# Building a nanobody around a tyrosine on a bacteriocin immunity protein

Let's begin with a tyrosine. It sits on a helix of our target, a bacteriocin immunity protein from Companilactobacillus, and three aromatic side chains of our starting nanobody gather around it.

Here is the target: MNEVISSVNTLLGEFNSTFSDSAIEMEIKKKISKAYISINKLESTKEKYNEIPHALIPLDDFLMQAAVSKKYHFSPEQDRIIKEYKHAYSKSHSGSLGAVLNAAALFHP

And here is the starting nanobody: QVQLVESGGGLVQPGRSLRLSCAASGYDIGNKSMAWYRQAPGKQRELVASIYQFDFTDYADSVKGRFTISRDNGKNTVYLQMNSLKPEDTAVYYCNVLGTGYWGQGTQVTVSS

A model of the two together, with the target as the first chain:
């Protein structure tokens, strides 16, 4: 549990740093921040771990919509990070794995 | 050994600004979650602003857009910039390491004509 939480936190911080100041990038950074805070405001390791999929859904939905509408083209580094944090939590929370992996695959290097 | 010392409070007119400081000693704040709380007379202590790892920040709705939390790791200090102050911001402001019992002694902020 702690290792998954640490990996997701590090990847969200890294992901945030890849964006600049355009309007859509600022909105992506806001959604990254909301996901991070939703997880890390909780007190226990178990609560944080269980929150990860719920916290990531609004971010993942926004990223998918931005990619499908062609409002933003993710870099190869951004696509790698998306794939990695989705993989980190999907190993522990089986379920929406296919949808999560499909969103990561929207950006073809 | 761990000390958090708040400063920068005072009496100010509505609409003015104050900057609070929380200097930490015996504790490295660089990778920790830090917060400002406040407590008005007769009210419960409330979370005002928090800063997390990677400098993600969160604010109470009542201060959003007016207050900014930040930190300087080189000075081991957390700040609260308070703009557009209102009488309802009158309180003792406390610095805290989130999830711990480490609290400062507080600094009084009074917003009054």
């Amino acid at each position: 549990m702690n290792e998954v939480i640490s990996s997701v936190n590090t990847l969200l911080g890294e992901f945030n740093s890849t964006f600049s100041d355009s309007a859509i990038e600022m909105e992506i950074k806001k959604k990254i921040s909301k996901a991070y805070i939703s997880i890390n405001k909780l007190e226990s390791t178990k609560e944080k771990y269980n929150e990860i999929p719920h916290a990531l859904i609004p971010l993942d939905d926004f990223l998918m919509q931005a990619a499908v509408s062609k409002k933003y083209h993710f870099s190869p580094e951004q696509d790698r990070i998306i794939k990695e944090y989705k993989h980190a939590y999907s190993k522990s929370h089986s379920g929406s794995l296919g949808a999560v992996l499909n969103a990561a695959a929207l950006f073809h290097p | 050994q761990v000390q958090l010392v708040e400063s920068g409070g005072g009496l100010v007119q509505p609409g003015r600004s104050l900057r609070l400081s929380c200097a930490a000693s015996g504790y490295d704040i660089g990778n920790k979650s830090m917060a400002w709380y406040r407590q008005a007379p007769g009210k419960q202590r409330e979370l005002v602003a928090s800063i997390y790892q990677f400098d993600f920040t969160d604010y109470a709705d009542s201060v959003k857009g007016r207050f900014t939390i930040s930190r300087d790791n080189g000075k081991n200090t957390v700040y609260l910039q308070m703009n557009s102050l209102k009488p309802e911001d009158t309180a003792v402001y406390y610095c805290n390491v989130l999830g711990t019992g480490y609290w400062g002694q507080g600094t009084q902020v009074t917003v009054s004509s």

We number each chain sequentially, without an antibody scheme, which makes that tyrosine Y36. The binder's Y52, F54 and F56, all in CDR2, rest against it. Y52 also meets target I37 and N40, F54 covers T10 and G13, and F56 reaches G13, N16, I32, S33 and I37.

Every structure and binding effect here comes from computation, and none is measured. Each variant is built on, and compared with, the best design so far, which we call the reference.

## 1. Q53W

We first replace a CDR2 glutamine with tryptophan, and the predicted effect is strongly negative. Q53 only grazes target Y36, yet with W53 the nanobody cannot be placed reliably. Perhaps the large ring does not fit between its aromatic neighbours, but we have no contacts to confirm that.

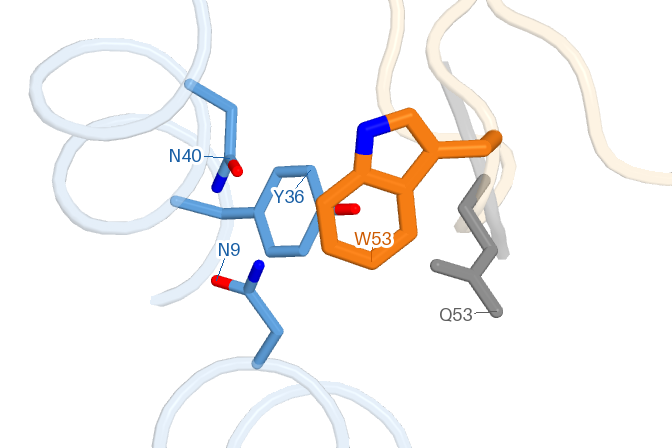
Q53W is overlaid on the earlier pose, with the old side chain gray, the new one orange, and target N9, Y36 and N40 blue. In every panel, a dashed line is a polar contact in that particular model; some don't hold up in repeat predictions, and the text doesn't count them.

## 2. F54W/F56R

With tryptophan and arginine replacing the two CDR2 phenylalanines, we expect a much weaker binder. Both original rings lie against target G13 and Y36, and the variant has no dependable pose. Extra bulk at 54 or a charge on a largely nonpolar patch could each be responsible.

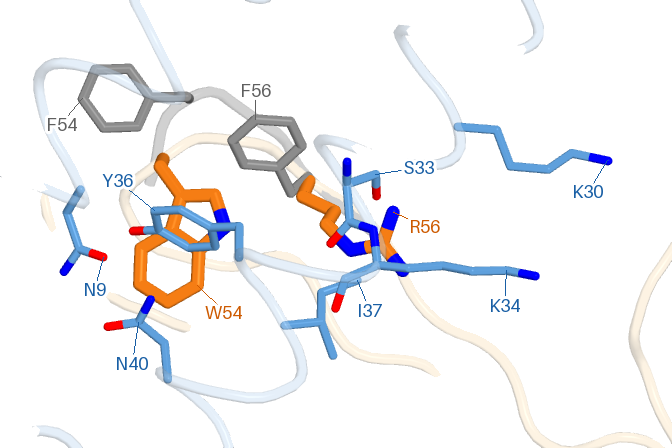
F54W/F56R is overlaid on the earlier pose, beside target N9, K30, S33, K34, Y36, I37 and N40.

## 3. D58M

Further along CDR2, aspartate becomes methionine, with a negative predicted effect. Either side chain touches target I37, and binder Q53 gains a hydrogen bond to target Y36. You might think methionine the better partner for an isoleucine, so the contacts don't explain this loss.

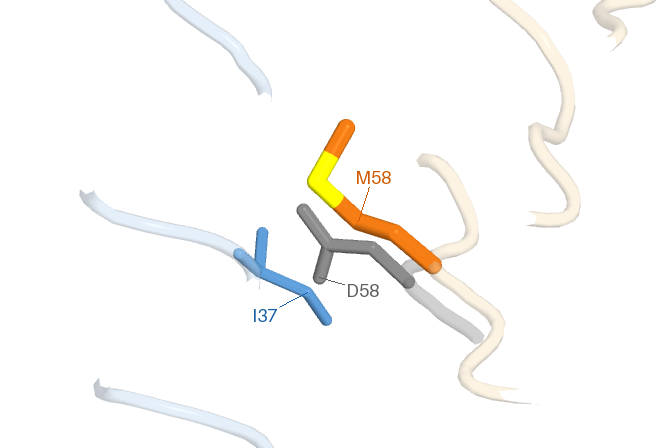
D58M is shown next to target I37.

## 4. Q53R

Arginine at 53 is expected to give a stronger binder. Where glutamine brushes target Y36, arginine brushes both T10 and Y36, and binder Y52 now reaches target K41. With such light direct contact, the benefit may come from how the loop settles. Q53R enters the reference.

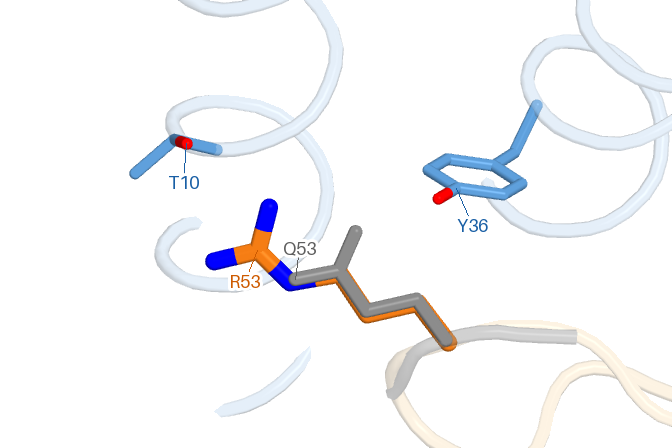
Q53R appears with target T10 and Y36.

## 5. R53F/F56N

Now we put phenylalanine at 53 and asparagine at 56, and the predicted effect is large and negative. No trustworthy pose emerges. A small amide is probably a poor substitute for a ring lying across target I32, Y36 and I37, although the replacement at 53 may share the blame.

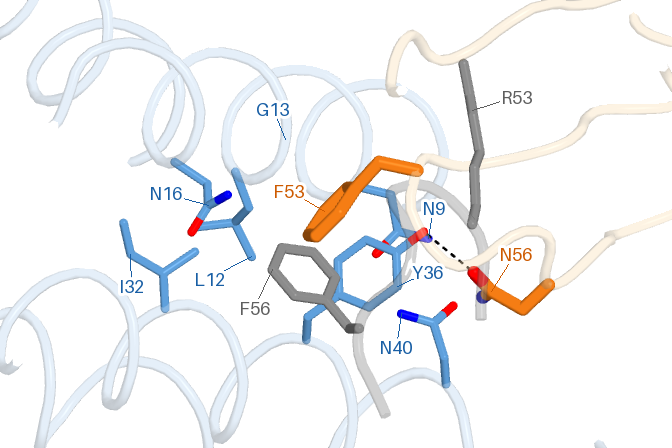
R53F/F56N is drawn among target N9, L12, G13, N16, I32, Y36 and N40.

## 6. F56L

Changing only position 56, to leucine, is expected to make a far weaker binder. F56 spans target N16, I32, S33, Y36 and I37, whereas the leucine variant finds no convincing placement. Being hydrophobic is apparently not enough, and the patch seems to need the flat face of phenylalanine.

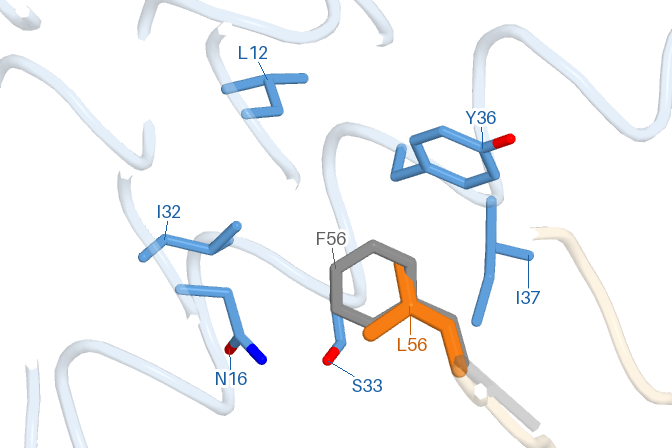
F56L is shown with target L12, N16, I32, S33, Y36 and I37.

## 7. F54G

What about glycine at 54? The predicted effect is strongly negative. In the reference, F54 lies on target G13 and Y36, and without it the pose becomes uncertain. Because G13 has no side chain, it plausibly leaves a hollow on the helix that a ring can fill.

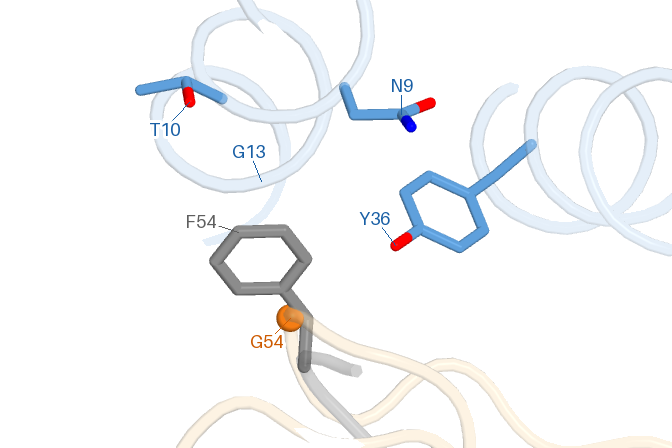
F54G appears beside target N9, T10, G13 and Y36.

## 8. R53G

Glycine at 53 leaves predicted binding essentially unchanged. The light touch on target T10 goes, while that on Y36 stays. This suggests that arginine's earlier benefit does not depend on its charge or its reach. The reference keeps R53.

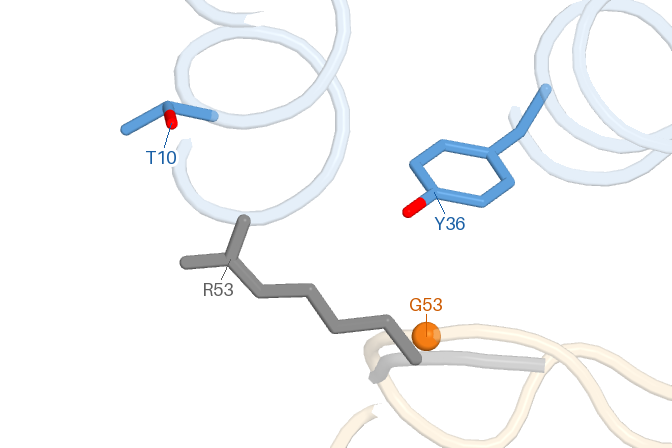
R53G is drawn with target T10 and Y36.

## 9. R53Y/F56W

With tyrosine at 53 and tryptophan at 56, the variant is expected to be a much weaker binder. The pose shifts: Y53 settles on target G13 and Y36, binder F54 leaves Y36 for target N16, and W56 lacks the old contact with target I37. The new rings seem to disturb the original arrangement, though we cannot separate their effects.

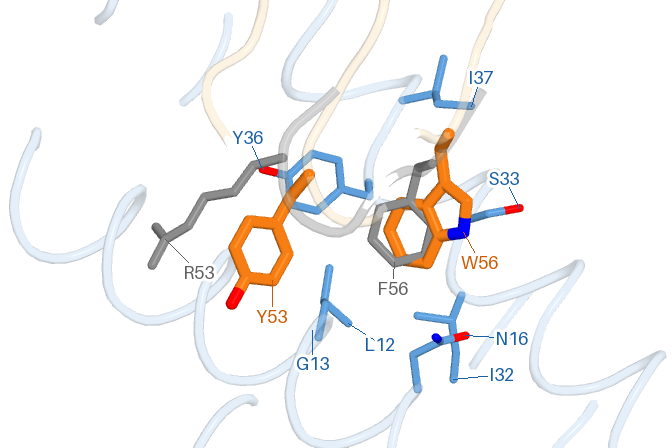
R53Y/F56W is shown among target L12, G13, N16, I32, S33, Y36 and I37.

## 10. G99H/T100D

We move to CDR3 with a histidine and an aspartate, and the predicted effect is positive. Neither original residue holds a contact. H99 now hydrogen-bonds to the backbone of target N40, K41 and L42 and leans on E43, while D100 finds no lasting partner.

The target helix ends here, and helix ends typically leave backbone groups available to a polar side chain. That makes histidine the likelier contributor, but it is not tested alone. We carry both replacements forward.

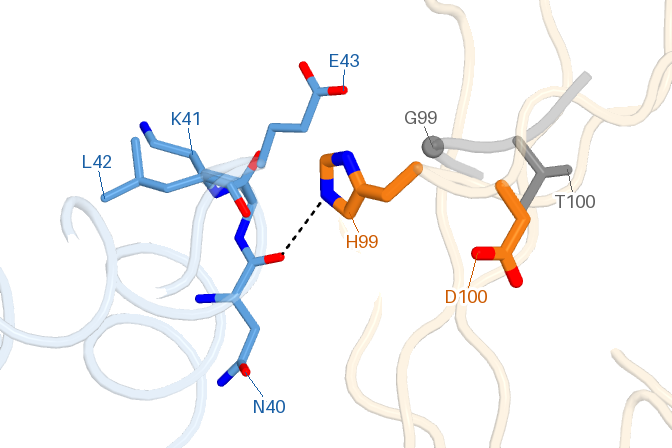
G99H/T100D appears with target N40, K41, L42 and E43.

## 11. G30S/N31S

Two serines in CDR1 have a neutral predicted effect. Neither position engages the target steadily before or after, which is probably why. We leave the reference alone.

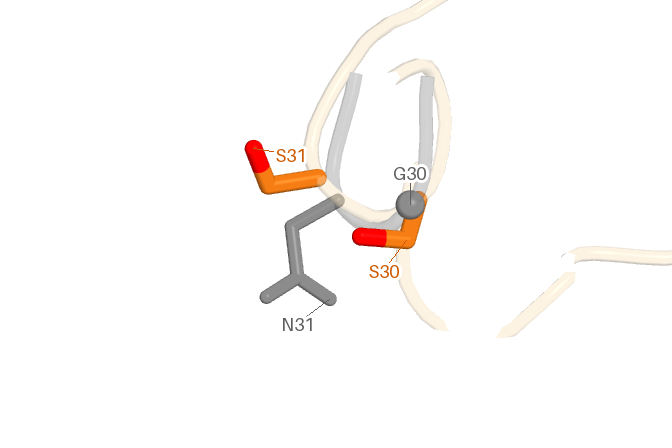
G30S/N31S is shown with no target residue near enough to draw.

## 12. R53E

Reversing the charge at 53 with glutamate is expected to give a weaker binder. E53 still skims target Y36 but no longer T10. Glycine loses that same contact at no cost, so the acidic group itself may be unwelcome, although no contact shows why.

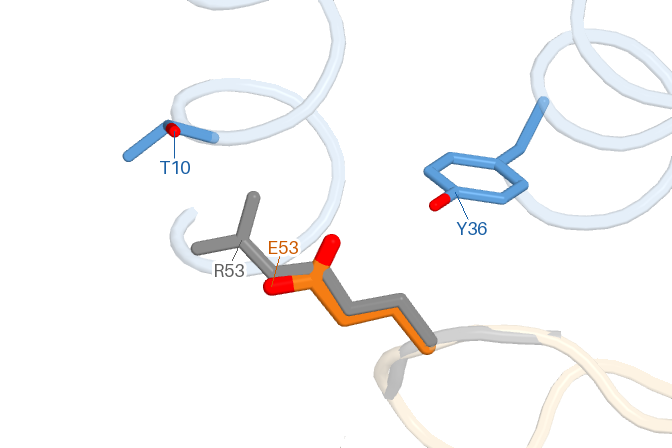
R53E is drawn beside target T10 and Y36.

## 13. M34I

Replacing the CDR1 methionine with isoleucine makes no appreciable difference to predicted binding. One hydrophobic side chain stands in for another, and neither keeps contact with the target. The reference stays as it is.

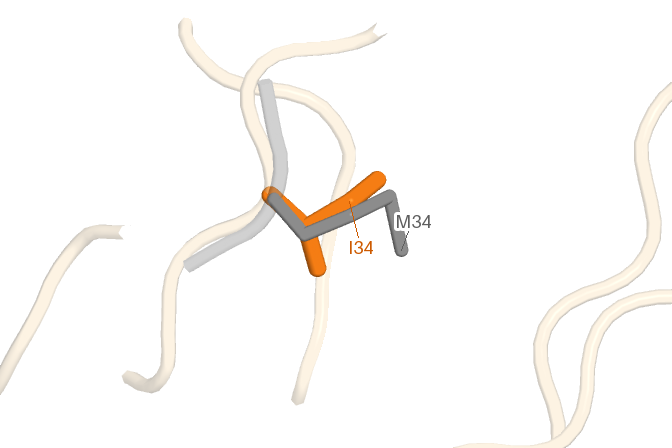
M34I appears without any target residue in drawing range.

## 14. F54V

For valine at 54, the predicted effect is sharply negative. Valine keeps the contact with target Y36 but loses G13. Taken with the glycine variant, this suggests that position 54 has to reach across to both.

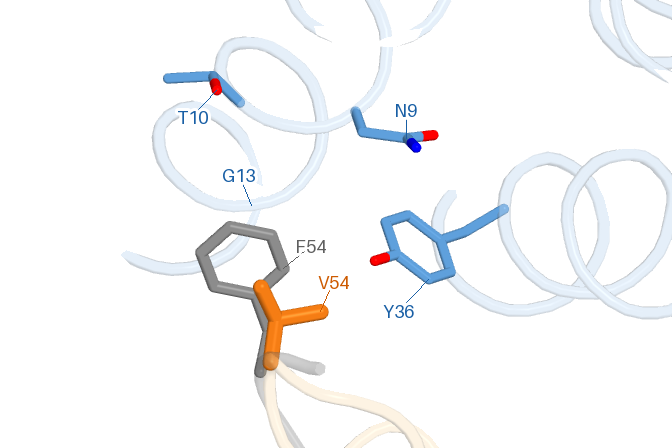
F54V is shown with target N9, T10, G13 and Y36.

## 15. M34I/G101K

Here we pair the CDR1 isoleucine with a lysine in CDR3, and we expect a stronger binder. G101 has no stable partner, whereas K101 forms a salt bridge with target E43. Binder H99 loses its hydrogen bond to target L42, and I34 remains out of contact.

Since M34I alone is neutral on the same reference, the gain most likely comes from placing a positive charge beside that loop glutamate. Both replacements join the reference.

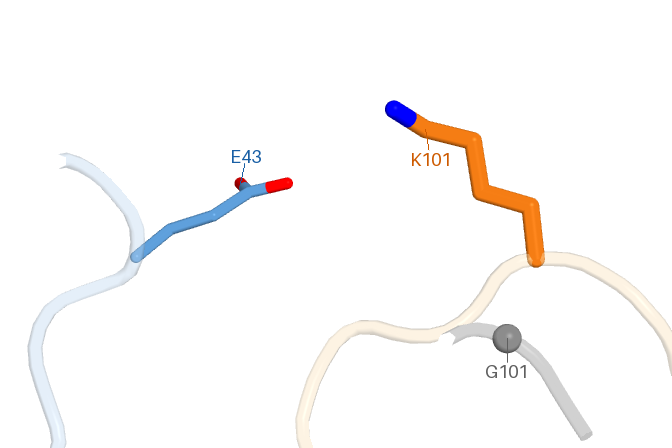
G101K is drawn with target E43.

## 16. L98Y

Tyrosine in place of the CDR3 leucine has a strongly negative predicted effect. Both residues make only glancing contact with target N40 and K41, so the contacts offer no explanation. The larger side chain might disturb the loop that presents H99 and K101.

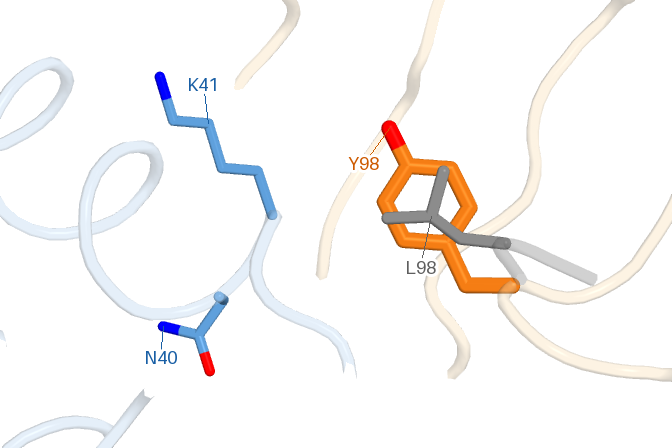
L98Y appears next to target N40 and K41.

## 17. L98V/H99F

Valine at 98 with phenylalanine at 99 is expected to make a weaker binder. V98 loses leucine's faint contacts with target N40 and K41. F99 rests on target K41, L42 and E43, but its ring cannot supply histidine's hydrogen bond to the K41 backbone. Either loss could matter, and we keep neither replacement.

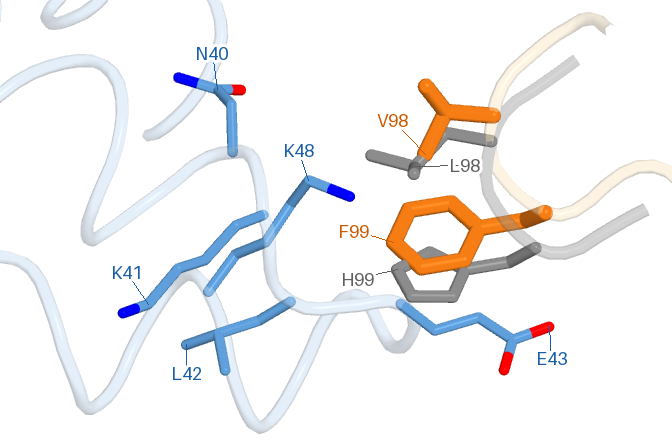
L98V/H99F is shown among target N40, K41, L42, E43 and K48.

## The best design

Our best design comes from variant 15 and carries M34I/Q53R/G99H/T100D/G101K. It is expected to be a much stronger binder than the start, and its interface is modelled with confidence.

Here is its sequence: QVQLVESGGGLVQPGRSLRLSCAASGYDIGNKSIAWYRQAPGKQRELVASIYRFDFTDYADSVKGRFTISRDNGKNTVYLQMNSLKPEDTAVYYCNVLHDKYWGQGTQVTVSS

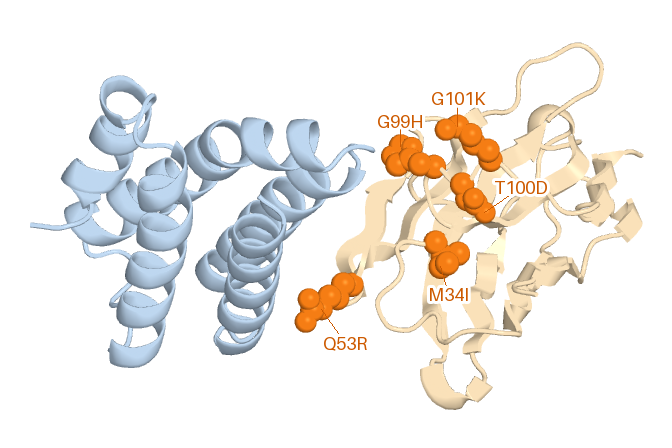
The whole final complex has the target in pale blue, the binder in pale orange, and side chains that differ from the start as orange spheres.

## What this target wants

The predictions favor an aromatic CDR2 around target Y36. Keep phenylalanine at binder position 54, reaching target G13, and at 56, across target I32 and I37. Binder Y52 completes that cluster, though it is never varied. Aspartate is preferred to methionine at 58. At 53, arginine and glycine fare alike, while tryptophan and glutamate are worth avoiding.

Where the target helix gives way to a loop, the predictions favor a polar CDR3, with histidine at 99 bonding to the target K41 backbone and lysine at 101 pairing with target E43. Keep leucine at 98, and avoid tyrosine there. Above all, be wary of altering the binder's F54 or F56, because every variant that does so is predicted to bind far more weakly.